The target was a bacterial deacetylase of the PIG-L family, possibly a single domain of the full protein. The binder was a nanobody, numbered here sequentially along its chain rather than by an antibody scheme.

Target sequence: MLSSIARLFHRPNRQSAEGLCTLPVPLSLYEANRVLAFAPHPDDEVLGCGGTLSLLAKLCPVKVVLVTDGSGAGELPKGTAELRKSEFRQSLAVLGIEAFELWDLPDGAVTDSPDLGRRIATLLKNDSPDWVFAPSPSEYHRDHARIATAVDRQCRKCRHVEKLIFYEVWAPLQATHCVDVSSCWNQKMDALAKHATALRYGDYRAYMEGLNRYRSMYLPNCRYAEAFQVAKLR

Starting nanobody: EVQLQESGGGLVQAGGSLRLSCAASGSISSALMMGWYRQAPGKQREVVAVIRGIGGINYVDSVKGRFTISRDNAKNTVYLQMNSLKPEDTAVYYCNVIRGYSADGGEWGKGTLVTVSS

Backbone model:
């Protein structure tokens, strides 16, 4: 009765593929002690890992770094950067996250510069996180990919970072891990709803409904999941 | 500001036991994390055991099955029961209580020295 794929879901160790497939495994959140997340633009952290960050905020300290101002490279109305920063703070409050930094780099103008690298390195040293979330290096948006690459390079130099965890926004990644976010799904959606400016330009609630439903197929009794690629740092 | 006072260290022979206590000057019921850390001479401070405010406990692999972390919220105290002690457990043991991302768990105290003789 069970198909080859159904048998994989019933196996005790899904990574033990004897000629089958390697499916994403649960990310063990109780291993995290101090979390730092990089968001290229306002809302990226909610889209990619909002549920996961909400769960982590109940377990350990969590800080989010907003790298750019989200101004759309000046193509959005005046005052958009300030409005989006306010929405970002309100969204973090819904997720139970009180700690953040605003770096105010211009939207669309991020470069993988030595200055960006030094700023990341200084933050990693001063904050000493053991888990770092970043967008994926394979992201379609250049700001996302450049920030992901810079974060990756600096995390590899930092011995205190135990996990570098890439999240998806625009480009789906080849996931290594998943987190069941069913219990905090409404909290994720409420946090996303604070980003009223972004929601005028796209139906991100519907997009996340589709994506996070799709990712739930790898976990038993899961309605919504967030998917991640955990980098090999050692 | 919450102050922490560690106690219960001492000299013990290998295979012996010690119970460490960490008394907090304020409530620990709202803490995100409480934990025991240790620092051997010439080494970095490492996590030994963590207990979460909402539940959940983690141990470093080298102490699993030998050490037990617990708390008493009414006494604002965190404990570490250390059994089957080994010479490599010799270190100064510190506790910390973490309430947020900023350093809210109080300062690191002087710690309590555990020496395990062979």
């Amino acid at each position: 009765m069970l198909s080859s794929i159904a048998r994989l879901f019933h196996r005790p160790n899904r990574q033990s593929a004897e000629g089958l497939c390697t499916l994403p495994v649960p990310l063990s959140l109780y291993e995290a002690n101090r979390v730092l997340a990089f968001a290229p633009h306002p809302d990226d952290e909610v889209l990619g890992c909002g549920g996961t960050l909400s769960l982590l905020a109940k377990l350990c300290p969590v800080k989010v770094v907003l790298v750019t101002d989200g101004s759309g490279a000046g193509e959005l109305p005046k005052g958009t950067a300030e409005l989006r920063k306010s929405e970002f703070r309100q969204s973090l409050a819904v997720l139970g996250i009180e700690a953040f930094e605003l770096w105010d780099l211009p939207d669309g103008a991020v470069t993988d510069s030595p200055d960006l690298g030094r700023r990341i390195a200084t933050l990693l040293k001063n904050d000493s996180p053991d888990w770092v979330f970043a967008p994926s290096p394979s992201e379609y948006h250049r700001d996302h990919a450049r920030i992901a690459t810079a974060v990756d390079r600096q995390c590899r130099k930092c011995r205190h970072v135990e996990k570098l965890i890439f999240y998806e926004v625009w480009a789906p990644l080849q996931a290594t891990h998943c987190v069941d976010v069913s219990s905090c799904w409404n909290q994720k959606m409420d946090a996303l709803a604070k980003h009223a400016t972004a929601l005028r330009y796209g139906d991100y609630r519907a997009y996340m409904e589709g994506l996070n439903r799709y990712r739930s197929m790898y976990l038993p009794n899961c309605r919504y999941a967030e998917a991640f690629q955990v980098a090999k740092l050692r | 500001e919450v102050q922490l006072q560690e106690s219960g260290g001492g000299l013990v022979q290998a295979g012996g036991s010690l119970r460490l206590s960490c008394a907090a000057s304020g409530s620990i019921s709202s803490a995100l994390m409480m934990g025991w850390y240790r620092q051997a001479p010439g080494k970095q401070r490492e996590v030994v055991a963590v207990i979460r405010g909402i539940g959940g406990i983690n141990y470093v692999d080298s102490v699993k099955g030998r050490f037990t972390i617990s708390r008493d919220n009414a006494k604002n105290t965190v404990y570490l029961q250390m059994n089957s002690l080994k010479p490599e457990d010799t270190a100064v043991y510190y506790c910390n209580v973490i309430r947020g991302y900023s350093a809210d768990g109080g300062e690191w105290g002087k710690g309590t020295l555990v020496t395990v003789s062979s």

The site on the target combined helix residues such as Y30, E31, K58, L59 and D127, loop residues A32, N33, C60 and P61, and strand residues including R34, V62, K63 and A99. Every structure and outcome described here was computed, and none was measured. Each trial modified the template, meaning the best design up to that point.

## Trial 1: I98V and Y101W

Introducing I98V and Y101W into CDR3 gave much tighter predicted binding. The binder's Y101 had rested against target R34, P61, V62, K63, A99 and D127, hydrogen bonding to D127 and, through its backbone, to R34. Tryptophan gave up those bonds but kept the packing and also reached V35. At position 98, valine met target P61 just as isoleucine had.

A broader ring may suit this patch, where lysine and arginine offer long hydrocarbon stems to lie against, although neither substitution was tested alone. Both entered the template.

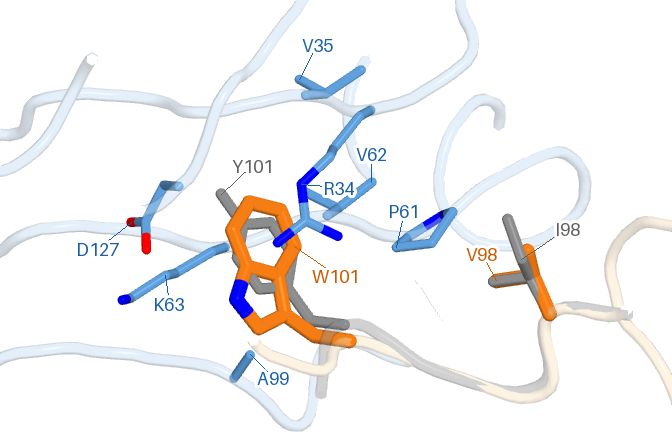
I98V and Y101W beside target R34, V35, P61, V62, K63, A99 and D127, with old side chains gray, new ones orange and target residues blue. In every panel, a dashed line is a polar contact in that particular model; the discussion ignores those that don't recur across predictions.

## Trial 2: R52K and G53R

With R52K and G53R in CDR2, the target was predicted to be engaged better than by the template. Lysine lost the arginine's hydrogen bond to the backbone of target Y30, but retained those to the A32 and L59 backbones and to N33, along with packing on Y30 and L59. The new R53 only grazed target K58. Elsewhere, binder M33 gained contact with target P61 and binder V50 with N33, while W101 lost V35.

Lysine's compact charged tip may fit well among these oxygen atoms, but the gain belonged to the pair, and both were carried forward.

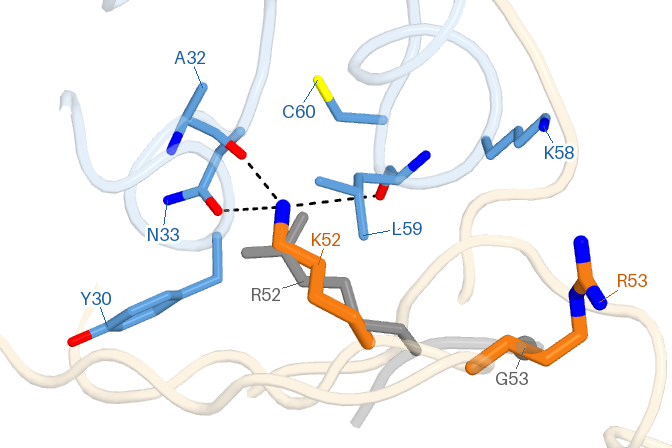
R52K and G53R with target Y30, A32, N33, K58, L59 and C60.

## Trial 3: G105S

Predicted binding with G105S worsened. This CDR3 glycine had brushed target R34, whereas serine made no lasting contact. Binder S102 lost its backbone hydrogen bond to R34, and V50 lost target N33. W101 picked up a backbone bond to R34 and packing on V35 and L36, evidently without compensating. Glycine may permit a loop shape that serine disturbs, and it stayed in the template.

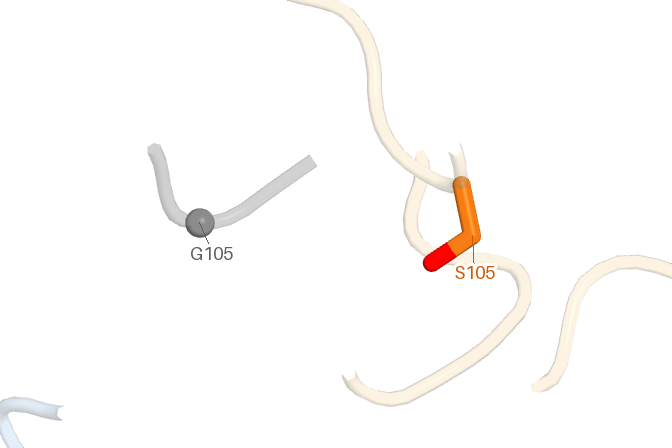
G105S, with the old binder laid onto the new pose and no target residue near enough to draw.

## Trial 4: G55L and I57V

When G55L and I57V were introduced, predicted binding became much looser. Neither original CDR2 residue had held a steady contact, and the variant could not be placed reliably on the target. Glycine allows backbone angles that leucine resists, so a distorted loop is one possible explanation, though the contacts could not confirm it. The pair was dropped.

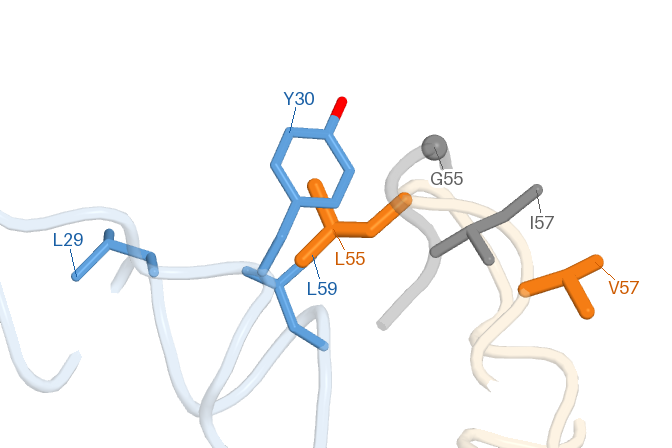
G55L and I57V near target L29, Y30 and L59.

## Trial 5: K52Y and G105S

With K52Y and G105S in place, the modelled binder engaged the target far worse than the template did. It adopted a different pose, with Y52 against target E87 and A196, hydrogen bonded to the former, and S105 bonded to the backbone of L199. The lysine's bonds to target A32, N33 and L59 were gone.

G105S alone had cost less, which suggested that the rigid, uncharged tyrosine was a poor substitute for lysine. Neither change was kept.

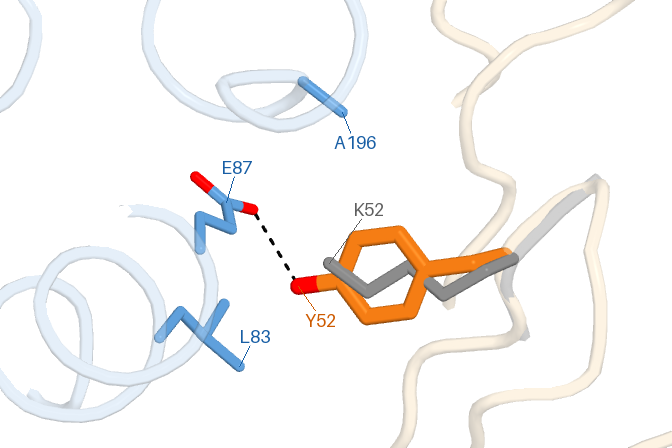
K52Y with target L83, E87 and A196, the old binder laid onto the new pose.

## Trial 6: I57T

Predicted binding with I57T improved. Neither isoleucine nor threonine at this CDR2 position touched the target steadily, so the contacts did not explain the gain. A smaller, polar side chain might influence the loop indirectly. T57 joined the template.

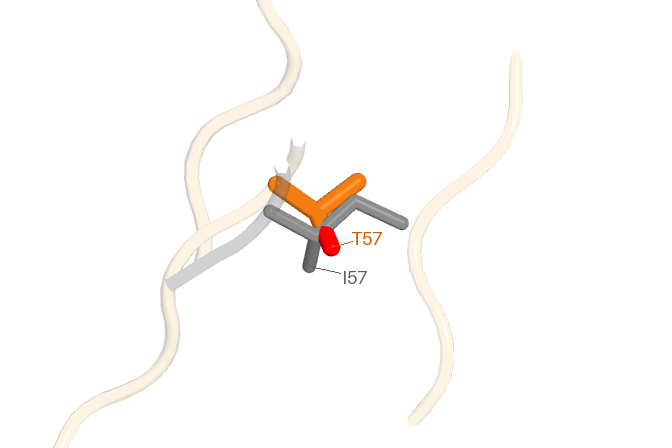
I57T, with no target residue close enough to be drawn.

## Trial 7: I54M and G56Y

Introducing I54M and G56Y led to far looser predicted binding. Binder I54 had packed against target K58 and L59, but methionine made no stable contact. Y56 leaned on target Y30, which glycine had only skimmed, while binder K52 lost its own packing there. Binder M33 also lost P61, and V50 lost N33.

The branched isoleucine may sit more firmly on that helix than a flexible methionine, or the added ring may have displaced the loop. The template was unchanged.

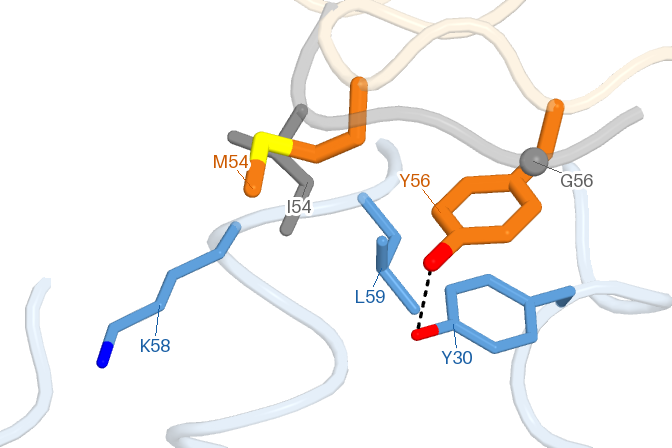
I54M and G56Y with target Y30, K58 and L59.

## Trial 8: N58G and G105R

Carrying N58G and G105R, the nanobody was predicted to engage the target much less well than the template. Binder N58 had hydrogen bonded to target N33 and the Y30 backbone while packing on E31, and glycine did none of this. R105 brought a positive charge close to target R34.

The pose shifted. K52 traded packing on Y30 for a bond to its backbone and W101 reached V35, but binder L32 lost target K58 and V50 lost N33. Both the missing amide and charge repulsion were plausible causes, and the pair was discarded.

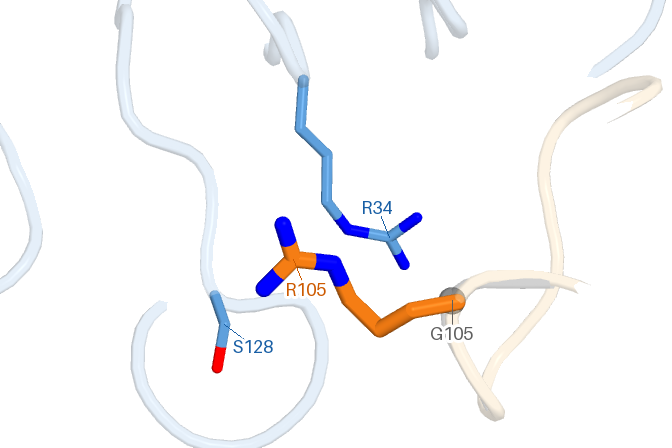
G105R near target R34 and S128.

## Trial 9: M33Y and W101M

Predicted binding with M33Y and W101M worsened sharply, and no dependable pose emerged. In the template, M33 of CDR1 had lain against target N33, C60 and P61, while W101 covered the neighboring strands. Tyrosine may have been too bulky for the first spot, or methionine too slender for the second. The template kept both originals.

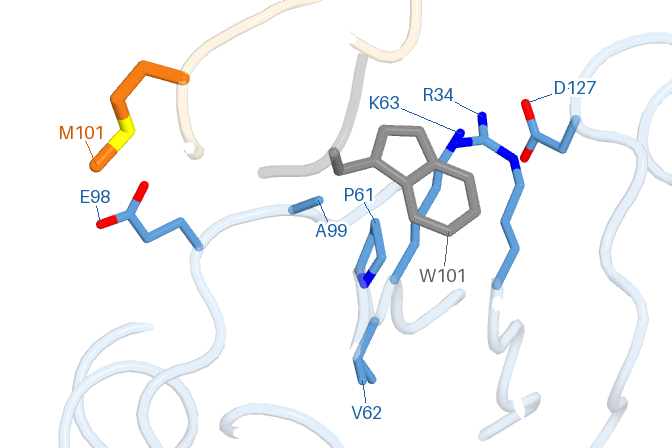
W101M, laid onto the earlier pose, with target R34, P61, V62, K63, E98, A99 and D127.

## Trial 10: N58R and V98T

With N58R and V98T introduced, the prediction was for much looser binding. Arginine still packed on target E31, bonded to its backbone and formed salt bridges with D130 and E162. However, the asparagine's bonds to Y30 and N33 disappeared, as did binder V50's contact with N33. T98 continued to touch target P61, though with a more polar side chain.

New salt bridges thus did not guarantee a gain, perhaps because exposed charges are already well satisfied by water. Neither substitution was retained.

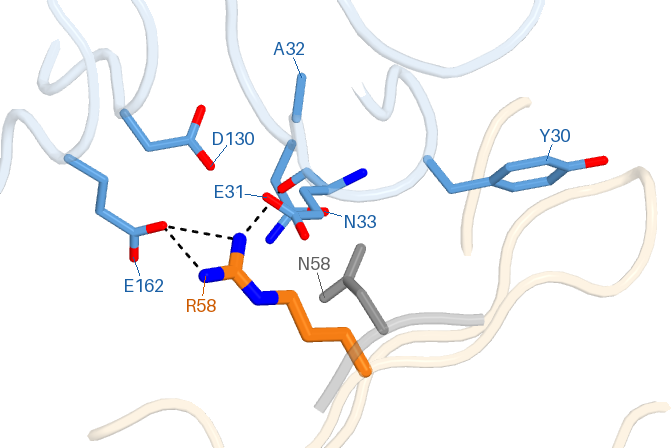
N58R with target Y30, E31, A32, N33, D130 and E162.

## Trial 11: K52S

With K52S alone, the target was predicted to be engaged far worse than by the template. The model found no trustworthy placement. Serine was probably too short to reach the target's A32, N33 and L59, or to pack against Y30. Together with the earlier tyrosine variant, this pointed to a need for a long, flexible hydrogen bond donor. K52 remained.

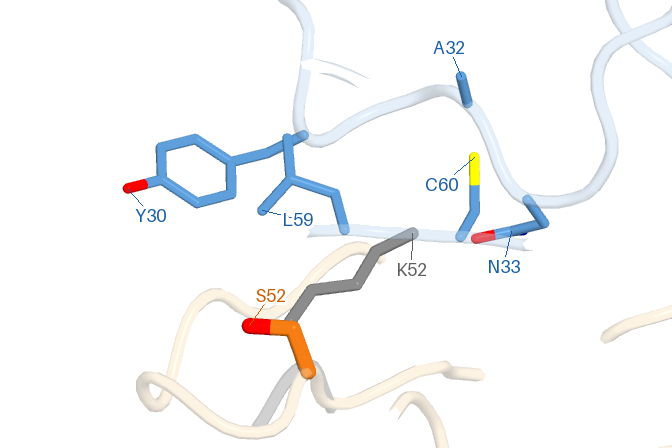
K52S, laid onto the earlier pose, with target Y30, A32, N33, L59 and C60.

## Trial 12: G56E and N58Y

Modelled binding with G56E and N58Y worsened greatly. E56 packed on target Y30 and Y58 on E31, but the asparagine's hydrogen bonds were lost again. Binder K52 no longer packed on Y30, L32 left target K58, and V50 left N33. As in trial 7, a side chain at position 56 seemed to compete with K52 for Y30. The pair was set aside.

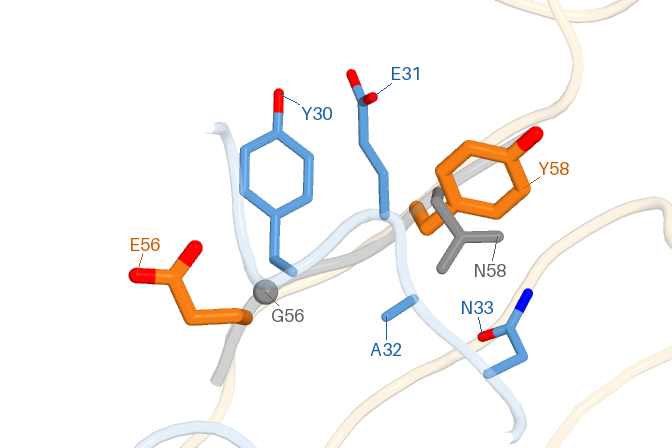
G56E and N58Y with target Y30, E31, A32 and N33.

## Trial 13: G55Y and S102G

Introducing G55Y and S102G produced far looser predicted binding, with no convincing pose. Binder G55 had lain just within reach of target Y30 and L59, possibly leaving little room for a ring. S102 had bonded to target R34 through its backbone, which glycine could also do in principle, although its flexibility might unsettle CDR3. Neither change was adopted.

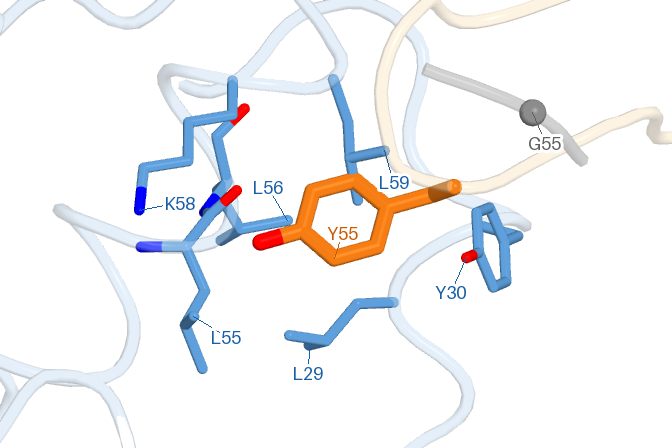
G55Y, laid onto the earlier pose, with target L29, Y30, L55, L56, K58 and L59.

## Trial 14: G55A and G100N

With G55A and G100N in place, predicted engagement fell far below the template's. A55 packed on target Y30, while N100 only brushed P61, as glycine had, and also E98. K52 gained a bond to the Y30 backbone and W101 reached V35, but binder L32, M33 and V50 lost target K58, P61 and N33, respectively. Even small additions at these glycines may have disturbed the fit, and both were rejected.

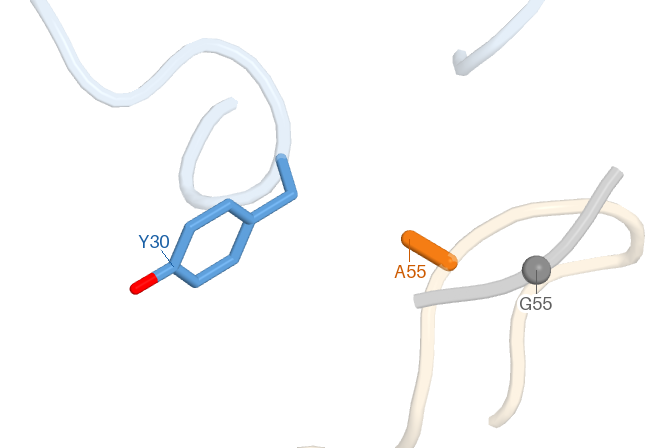
G55A beside target Y30.

## The best design and what the target favored

The best design came from trial 6. It carried R52K, G53R, I57T, I98V and Y101W, and was predicted to bind far better than the start, with a confidently modelled interface.

Final nanobody: EVQLQESGGGLVQAGGSLRLSCAASGSISSALMMGWYRQAPGKQREVVAVIKRIGGTNYVDSVKGRFTISRDNAKNTVYLQMNSLKPEDTAVYYCNVVRGWSADGGEWGKGTLVTVSS

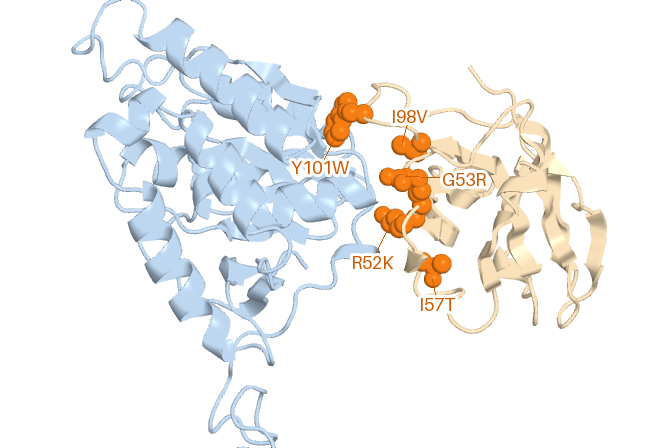
The whole final complex, with the target pale blue, the binder pale orange and side chains differing from the start as orange spheres.

The predictions favored a long, positively charged donor at binder position 52, reaching target N33 and the A32 and L59 backbones, and a small amide at 58, bonding to Y30 and N33. They also favored a broad aromatic at 101, over target R34, P61, V62, K63 and A99, with the S102 backbone bonding to R34. Nonpolar L32, M33, I54 and V98 covered the target's stretch from K58 to P61, and V50 rested on N33. Threonine was preferred to isoleucine at 57 despite making no steady contact.

The predictions argued against a short or aromatic residue at 52, replacing N58, or placing positive charge near target R34. They also favored keeping glycine at 55, 56, 100 and 105. Apart from K52S and G105S, these warnings came from paired substitutions, so the cost of each individual change remained uncertain.